A glutamate on a beta strand, flanked by tyrosines, threonines and a histidine, marked the site where this nanobody met its target, a BACON domain-containing protein from Bacteroidota. All structures and binding outcomes here came from computation, and none was measured.

Target sequence: MIKRIKKNKLNMTVFLFILSLFASCGPSDNFGYPSKIVFGREGGTRICSGTSSCYVVEITNYNGDGKTSQALTLDSLEVTYDWLTIKSKRPNRMQLEMTAAPNHTGKRRTLYVHGMVNNDAAEIKVVQY

Starting nanobody: QVQLQESGGGLVQAGGSLRLSCAASGSISSIGIMTWYRQAPGKQREWVATMTSLGILNYASSVEGRFTLSRDNAKNTVYLQMNSLKPEDTAVYYCNLFRGGTNYWGQGTQVTVSS

Predicted starting complex, target first:
Amino acid sequence: MIKRIKKNKLNMTVFLFILSLFASCGPSDNFGYPSKIVFGREGGTRICSGTSSCYVVEITNYNGDGKTSQALTLDSLEVTYDWLTIKSKRPNRMQLEMTAAPNHTGKRRTLYVHGMVNNDAAEIKVVQY
Amino acid sequence: QVQLQESGGGLVQAGGSLRLSCAASGSISSIGIMTWYRQAPGKQREWVATMTSLGILNYASSVEGRFTLSRDNAKNTVYLQMNSLKPEDTAVYYCNLFRGGTNYWGQGTQVTVSS
Repeated sequence: MIKRIKKNKLNMTVFLFILSLFASCGPSDNFGYPSKIVFGREGGTRICSGTSSCYVVEITNYNGDGKTSQALTLDSLEVTYDWLTIKSKRPNRMQLEMTAAPNHTGKRRTLYVHGMVNNDAAEIKVVQY
Repeated sequence: QVQLQESGGGLVQAGGSLRLSCAASGSISSIGIMTWYRQAPGKQREWVATMTSLGILNYASSVEGRFTLSRDNAKNTVYLQMNSLKPEDTAVYYCNLFRGGTNYWGQGTQVTVSS
């Protein structure tokens, strides 16, 4: 009886602790940005919108190689890495203009976009067929 | 699954220093967005510092100038160097990895600063 009570109490304690940790997390709504954007083989330009402004944008591959946006002017951000270009301008920094180059590789390819918002980041997975 | 392990906490006197580590392991090949939070007893969790995937740093005003983030990409580890510690810095420190649309949390490490 004591062993069963100890076992149940320990499992309940660990389970409740884990649930508590998950309930207290970072950017749960991705600051309104979509978690995924898809381009066709031809590429093109699409507007990706959120509810918060990004002040820095990074493009990385799965291995963490990539490039961070340059503050070329007070009003604009721009970064190009591999096949993807991202631009954002004032006054509507809640929009990311994404341009994908045509995909001539014959294989699906993926890049990750992180937009810094306040003290957190949005993440957008960008897939091209 | 990704697992995070914090280490480096302990007891120090005010004015002392500690270095916290957050090591990522499991199904991960690179560090995403790494963030330190802290929570004192009876208080809400507060943001401390964030490092982006390419190394852009941002600090809470309460710790700026005293705390420094760094990382070792080969070890998938982020460090928080805490200098000039104050009793107000006493808390459990948690690291968070945001990657692939998922937040991963460590178990926390206790930092206690005595006056």

Both chains were numbered sequentially, without an antibody numbering scheme. The glutamate was the target's E58, and it was hydrogen bonded to the nanobody's CDR2 residues T52, S53 and L54. CDR1 lay against the target's Y62, H114 and A121, and CDR3 against its E123. Every replacement was made in the nanobody and compared with the parent sequence, meaning the best design at that point.

The first mutant, T50D in CDR2, was predicted to weaken binding. T50 had only grazed the target's M116 and N119, and with aspartate the binder could not be placed reliably. A negative charge may have been unwelcome beside a methionine and near the target's D120. T50 was kept.

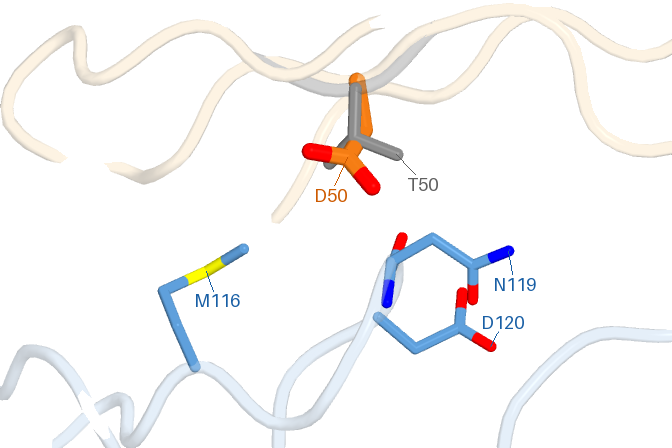
T50D near target M116, N119 and D120, with the old side chain gray, the new one orange and target residues blue. These views use one predicted model apiece and draw its polar contacts as dashes; only those that persist from model to model count as bonds in the text.

S30N/L54W/G101L was disfavored by the calculation and set aside. In the parent, S30 of CDR1 brushed the target's Y62, N63 and G64, while G101 of CDR3 made a backbone hydrogen bond to E123. L54 bonded to E58 through its backbone and nestled against E58, T60, G66, K67 and T68. The mutant gave no dependable complex. Added bulk at 54 or 101 was a plausible cause, but the effects could not be separated.

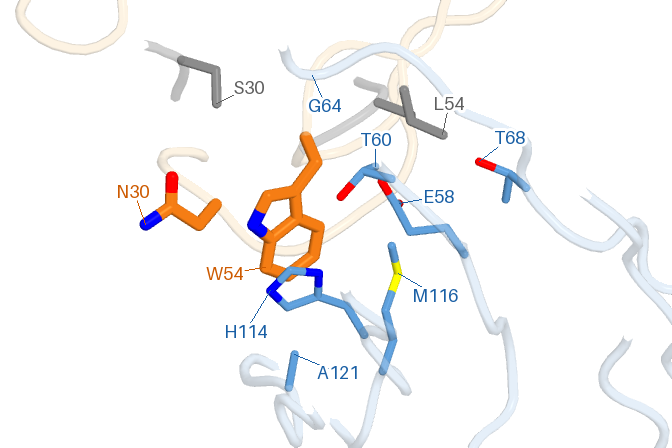
L54W and S30N, with target residues including E58, T60, G64 and T68.

With N58F in CDR2, predicted binding was greatly improved. The asparagine had hydrogen bonded to the target's Y55, whereas the phenylalanine packed against it. The binder also moved, so that I31 of CDR1 gained contact with the target's Y112 and a backbone hydrogen bond to H114. An exposed tyrosine offers a broad ring as well as a hydroxyl, and covering that ring probably paid better than a polar bond competing with water. This mutant became the parent sequence.

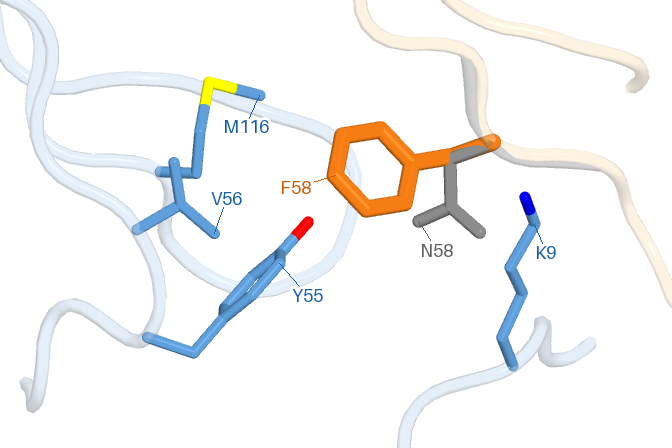
N58F beside target Y55, V56 and M116.

S29D/L54I/F98L was predicted to bind much more weakly and was dropped. In CDR1, position 29 lost its hydrogen bond to the target's Y62 backbone. I54 still reached G66, K67 and T68, but gave up leucine's packing on E58 and T60 and its backbone bond to E58. In CDR3, F98 had rested on the target's P27 and E123, while L98 scarcely reached A121 and E123. As the binder shifted, its I31, I33 and T52 also lost interactions with H114, A121 and M116, respectively. All three loops suffered, so no single replacement could be blamed.

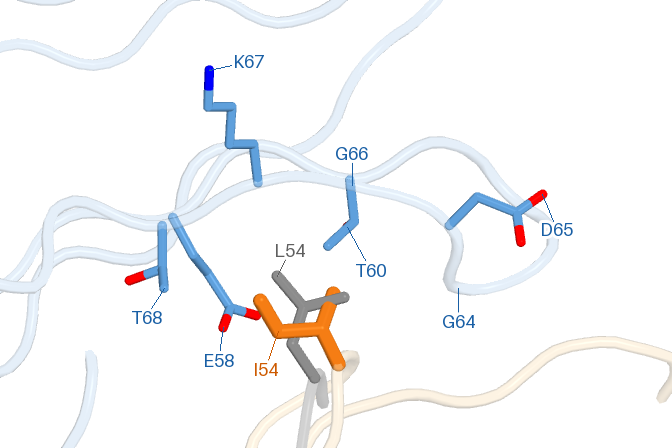
L54I among target E58, T60, G66, K67 and T68.

Predicted binding was reduced for S30Y/Y59Q/G100N, and the parent was retained. Y30 only skimmed the target's G64, position 59 in CDR2 had no lasting contact either way, and N100 in CDR3 preserved glycine's backbone bond to E123. The binder moved and lost the bond from its I31 to the target's H114, but the contacts offered no clear explanation.

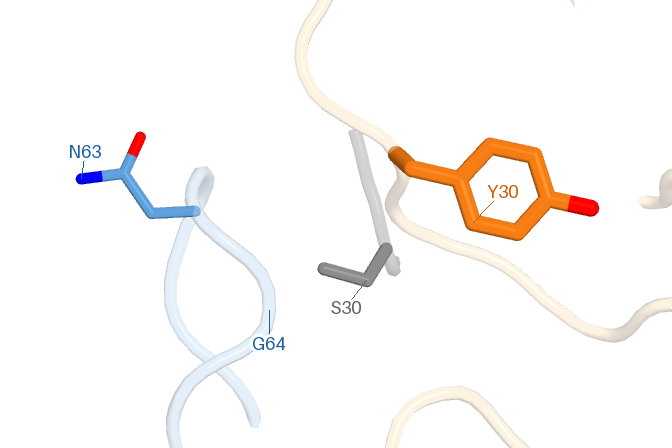
S30Y next to target N63 and G64.

G100L was predicted to strengthen binding. Glycine had offered a backbone hydrogen bond to the target's E123, while leucine instead laid its side chain against Y62 and Y112. In the altered orientation, the binder's I31 surrendered its contacts with those tyrosines and its bond to H114. Leucine apparently covered the two rings well enough to outweigh the losses. G100L joined N58F in the parent sequence.

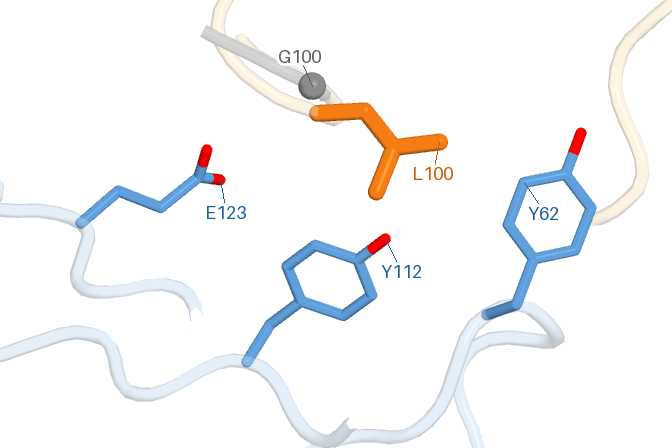
G100L with target Y62, Y112 and E123.

The calculation strongly disfavored T52Y/L54Y/F58Y, which was not carried forward. T52 had hydrogen bonded to the target's E58 and packed on E58 and M116, L54 had covered the patch around T60 and T68, and F58 had lain against Y55 and M116. With three tyrosines in CDR2, no credible binding arrangement emerged. Crowding at 52 and 54 seemed likely, although the added hydroxyl at 58 could also have mattered.

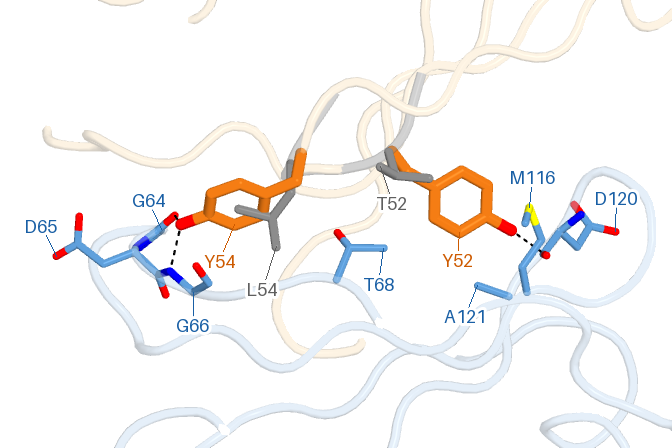
L54Y and T52Y, with target residues including G66, T68, M116 and A121.

N103H in CDR3 left predicted binding essentially unchanged. The binder shifted, and a glancing contact with the target's R4 gave way to an equally light one with D120. The position appeared peripheral, and the parent stayed as it was.

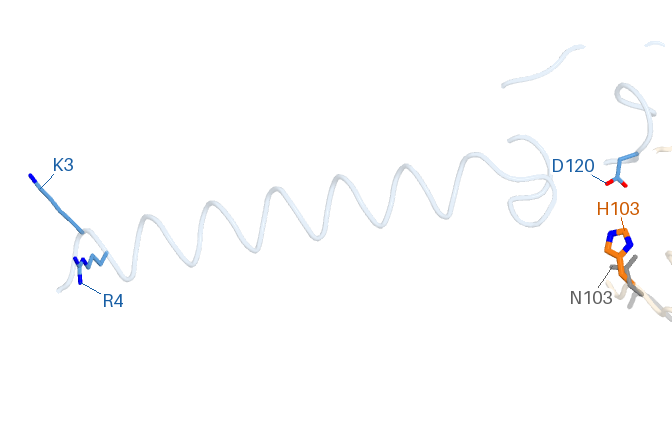
N103H near target K3, R4 and D120.

L54N was predicted to weaken binding sharply. Asparagine still touched the target's E58, G66 and K67 and formed new hydrogen bonds to the K67 backbone and T68, while the binder's S53 gained a backbone bond to E58 in the shifted complex. Yet leucine's packing on T60 and T68 was gone. Threonines carry methyl groups, and this polar-looking patch seemed to prefer a well-fitted nonpolar side chain to extra hydrogen bonds. L54 was kept.

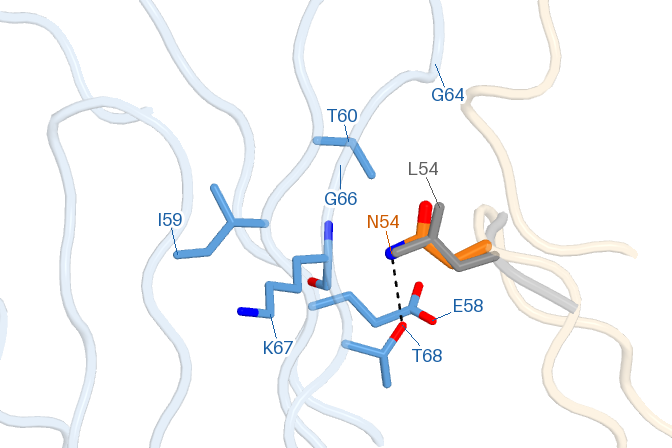
L54N surrounded by target E58, T60, G66, K67 and T68.

For I31R/L57T/N103H, predicted binding was about the same as the parent's. I31 no longer had a persistent contact, and arginine there reached the target's N63 and G64. Position 57 in CDR2 stayed out of the interface, and H103 again brushed D120. The binder moved, and its S29 lost the hydrogen bond to the Y62 backbone. Gains and losses may have cancelled, and the mutant was not adopted.

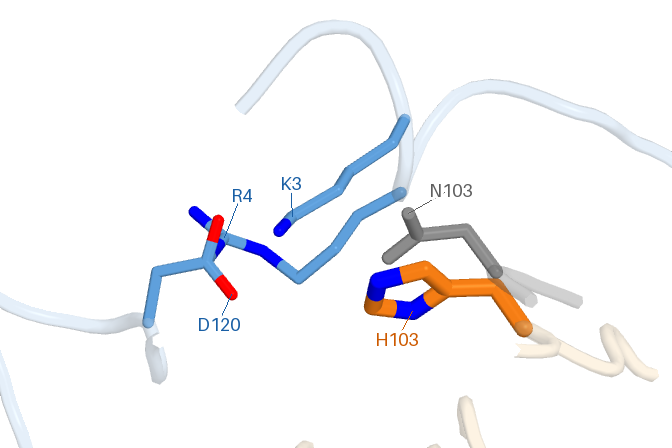
N103H with target K3, R4 and D120.

S53L/I56Y/R99K was predicted to bind far more weakly and was discarded. In the parent, S53 lightly touched the target's E58 and T60, I56 of CDR2 leaned on T68, and R99 of CDR3 hydrogen bonded to the Y62 backbone. The mutant could not be positioned with confidence. Larger CDR2 side chains may have fitted badly, or lysine may have failed to reproduce arginine's bond.

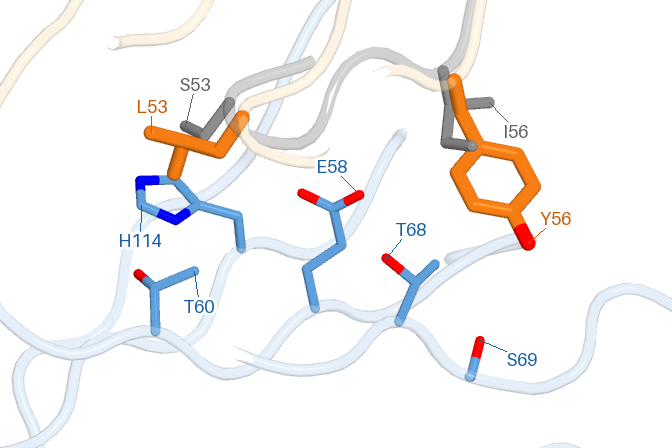
I56Y and S53L near target E58, T60, T68 and H114.

F98L on its own reduced predicted binding. Phenylalanine had packed against the target's E123, whereas leucine made only marginal contact with H114, A121 and E123 as the binder shifted. A flat ring can cover the methylene groups of a glutamate, and the smaller leucine probably fell short. F98 remained.

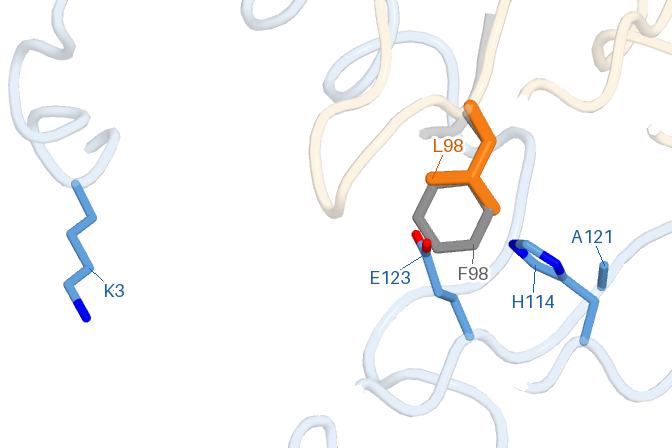
F98L facing target H114, A121 and E123.

Y104G in CDR3 was disfavored by the calculation and not kept. The binder changed position, but neither residue made steady contact with the target, so the contacts did not explain the result. Glycine may have loosened the base of the loop.

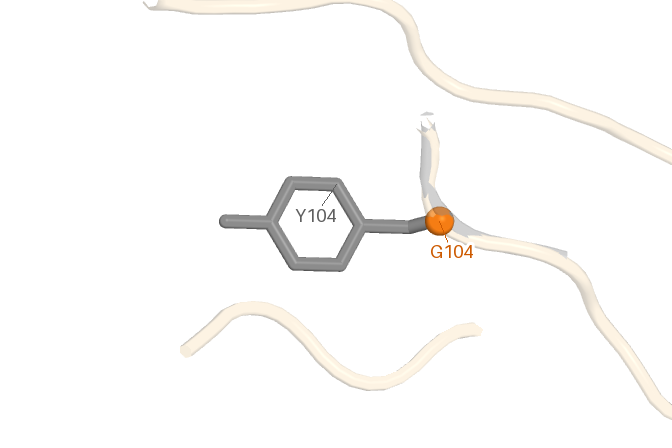
Y104G, with no target residue close enough to be drawn.

Predicted binding was greatly reduced by L54P. In place of leucine's broad contact with the target's E58, T60 and G66 through T68, there was no reliable complex at all. Proline has a shorter reach, lacks a backbone NH and constrains the chain, any of which could have upset CDR2. Leucine again stayed.

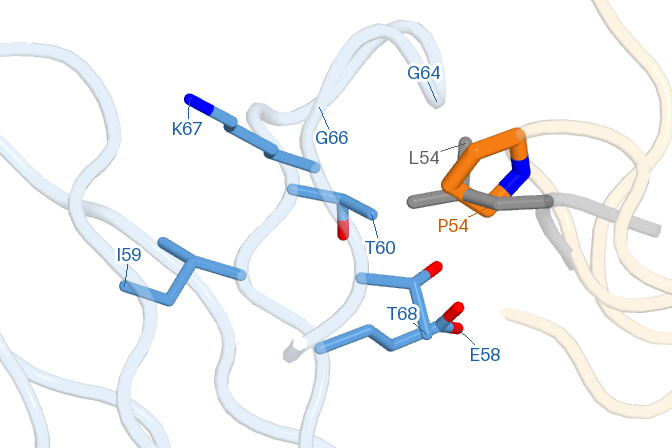
L54P beside target E58, T60, G66, K67 and T68.

S53I/L57T/N103H was predicted to bind more tightly and became the parent sequence. Where serine had merely grazed the target's E58 and T60, I53 packed on T60, G64 and H114 and made a backbone hydrogen bond to E58. T57 had no steady contact, and H103 just reached D120. With the accompanying shift, the binder's I31 met N63 and its S29 lost the bond to Y62. Since L57T and N103H had already appeared in a neutral mutant, S53I was the likeliest source of the gain, though it was never tested alone.

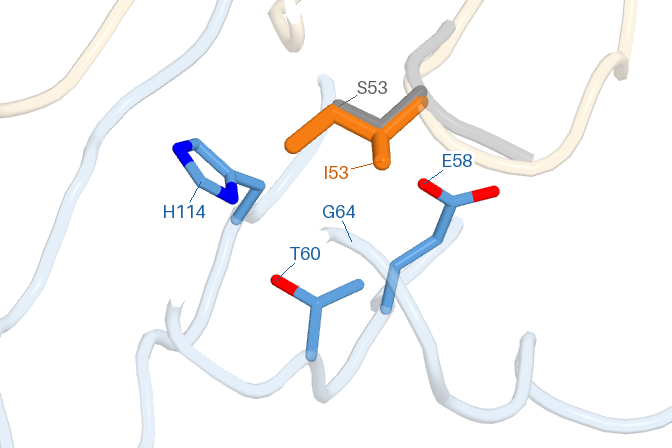
S53I with target E58, T60, G64 and H114.

That mutant was the best design overall, carrying S53I/L57T/N58F/G100L/N103H. It was predicted to bind far more tightly than the starting nanobody, and its interface was modelled with confidence.

Final nanobody: QVQLQESGGGLVQAGGSLRLSCAASGSISSIGIMTWYRQAPGKQREWVATMTILGITFYASSVEGRFTLSRDNAKNTVYLQMNSLKPEDTAVYYCNLFRLGTHYWGQGTQVTVSS

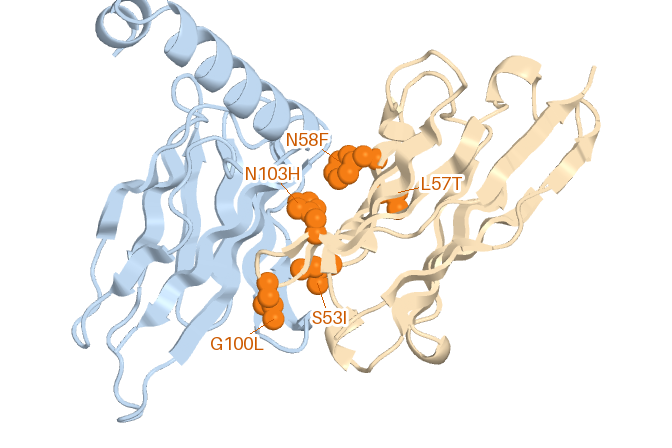
The whole final complex, with the target pale blue, the binder pale orange and side chains that differ from the start as orange spheres.

For this target, the predictions favored nonpolar side chains arranged around hydrogen bonds to two glutamates. In the final model, the binder's T52 and the backbone at 53 and 54 held the target's E58, while the backbone at 100 and 101 held E123. The best-supported side chains were phenylalanine at 58 against the target's Y55, leucine at 100 against Y62 and Y112, leucine at 54 across T60 and G66 through T68, and phenylalanine at 98 over E123. Isoleucine at 53, against T60 and H114, was a probable further asset.

The calculations argued against aspartate at binder position 50, asparagine or proline at 54, leucine at 98 and glycine at 104. Large aromatics at 52, 54 and 56 were also suspect, although they appeared only in combinations. Positions 57 and 103 seemed tolerant. Beyond the hydrogen bonds to the glutamates, the predictions favored close-fitting cover of the target's tyrosine rings and threonines over additional polar contacts.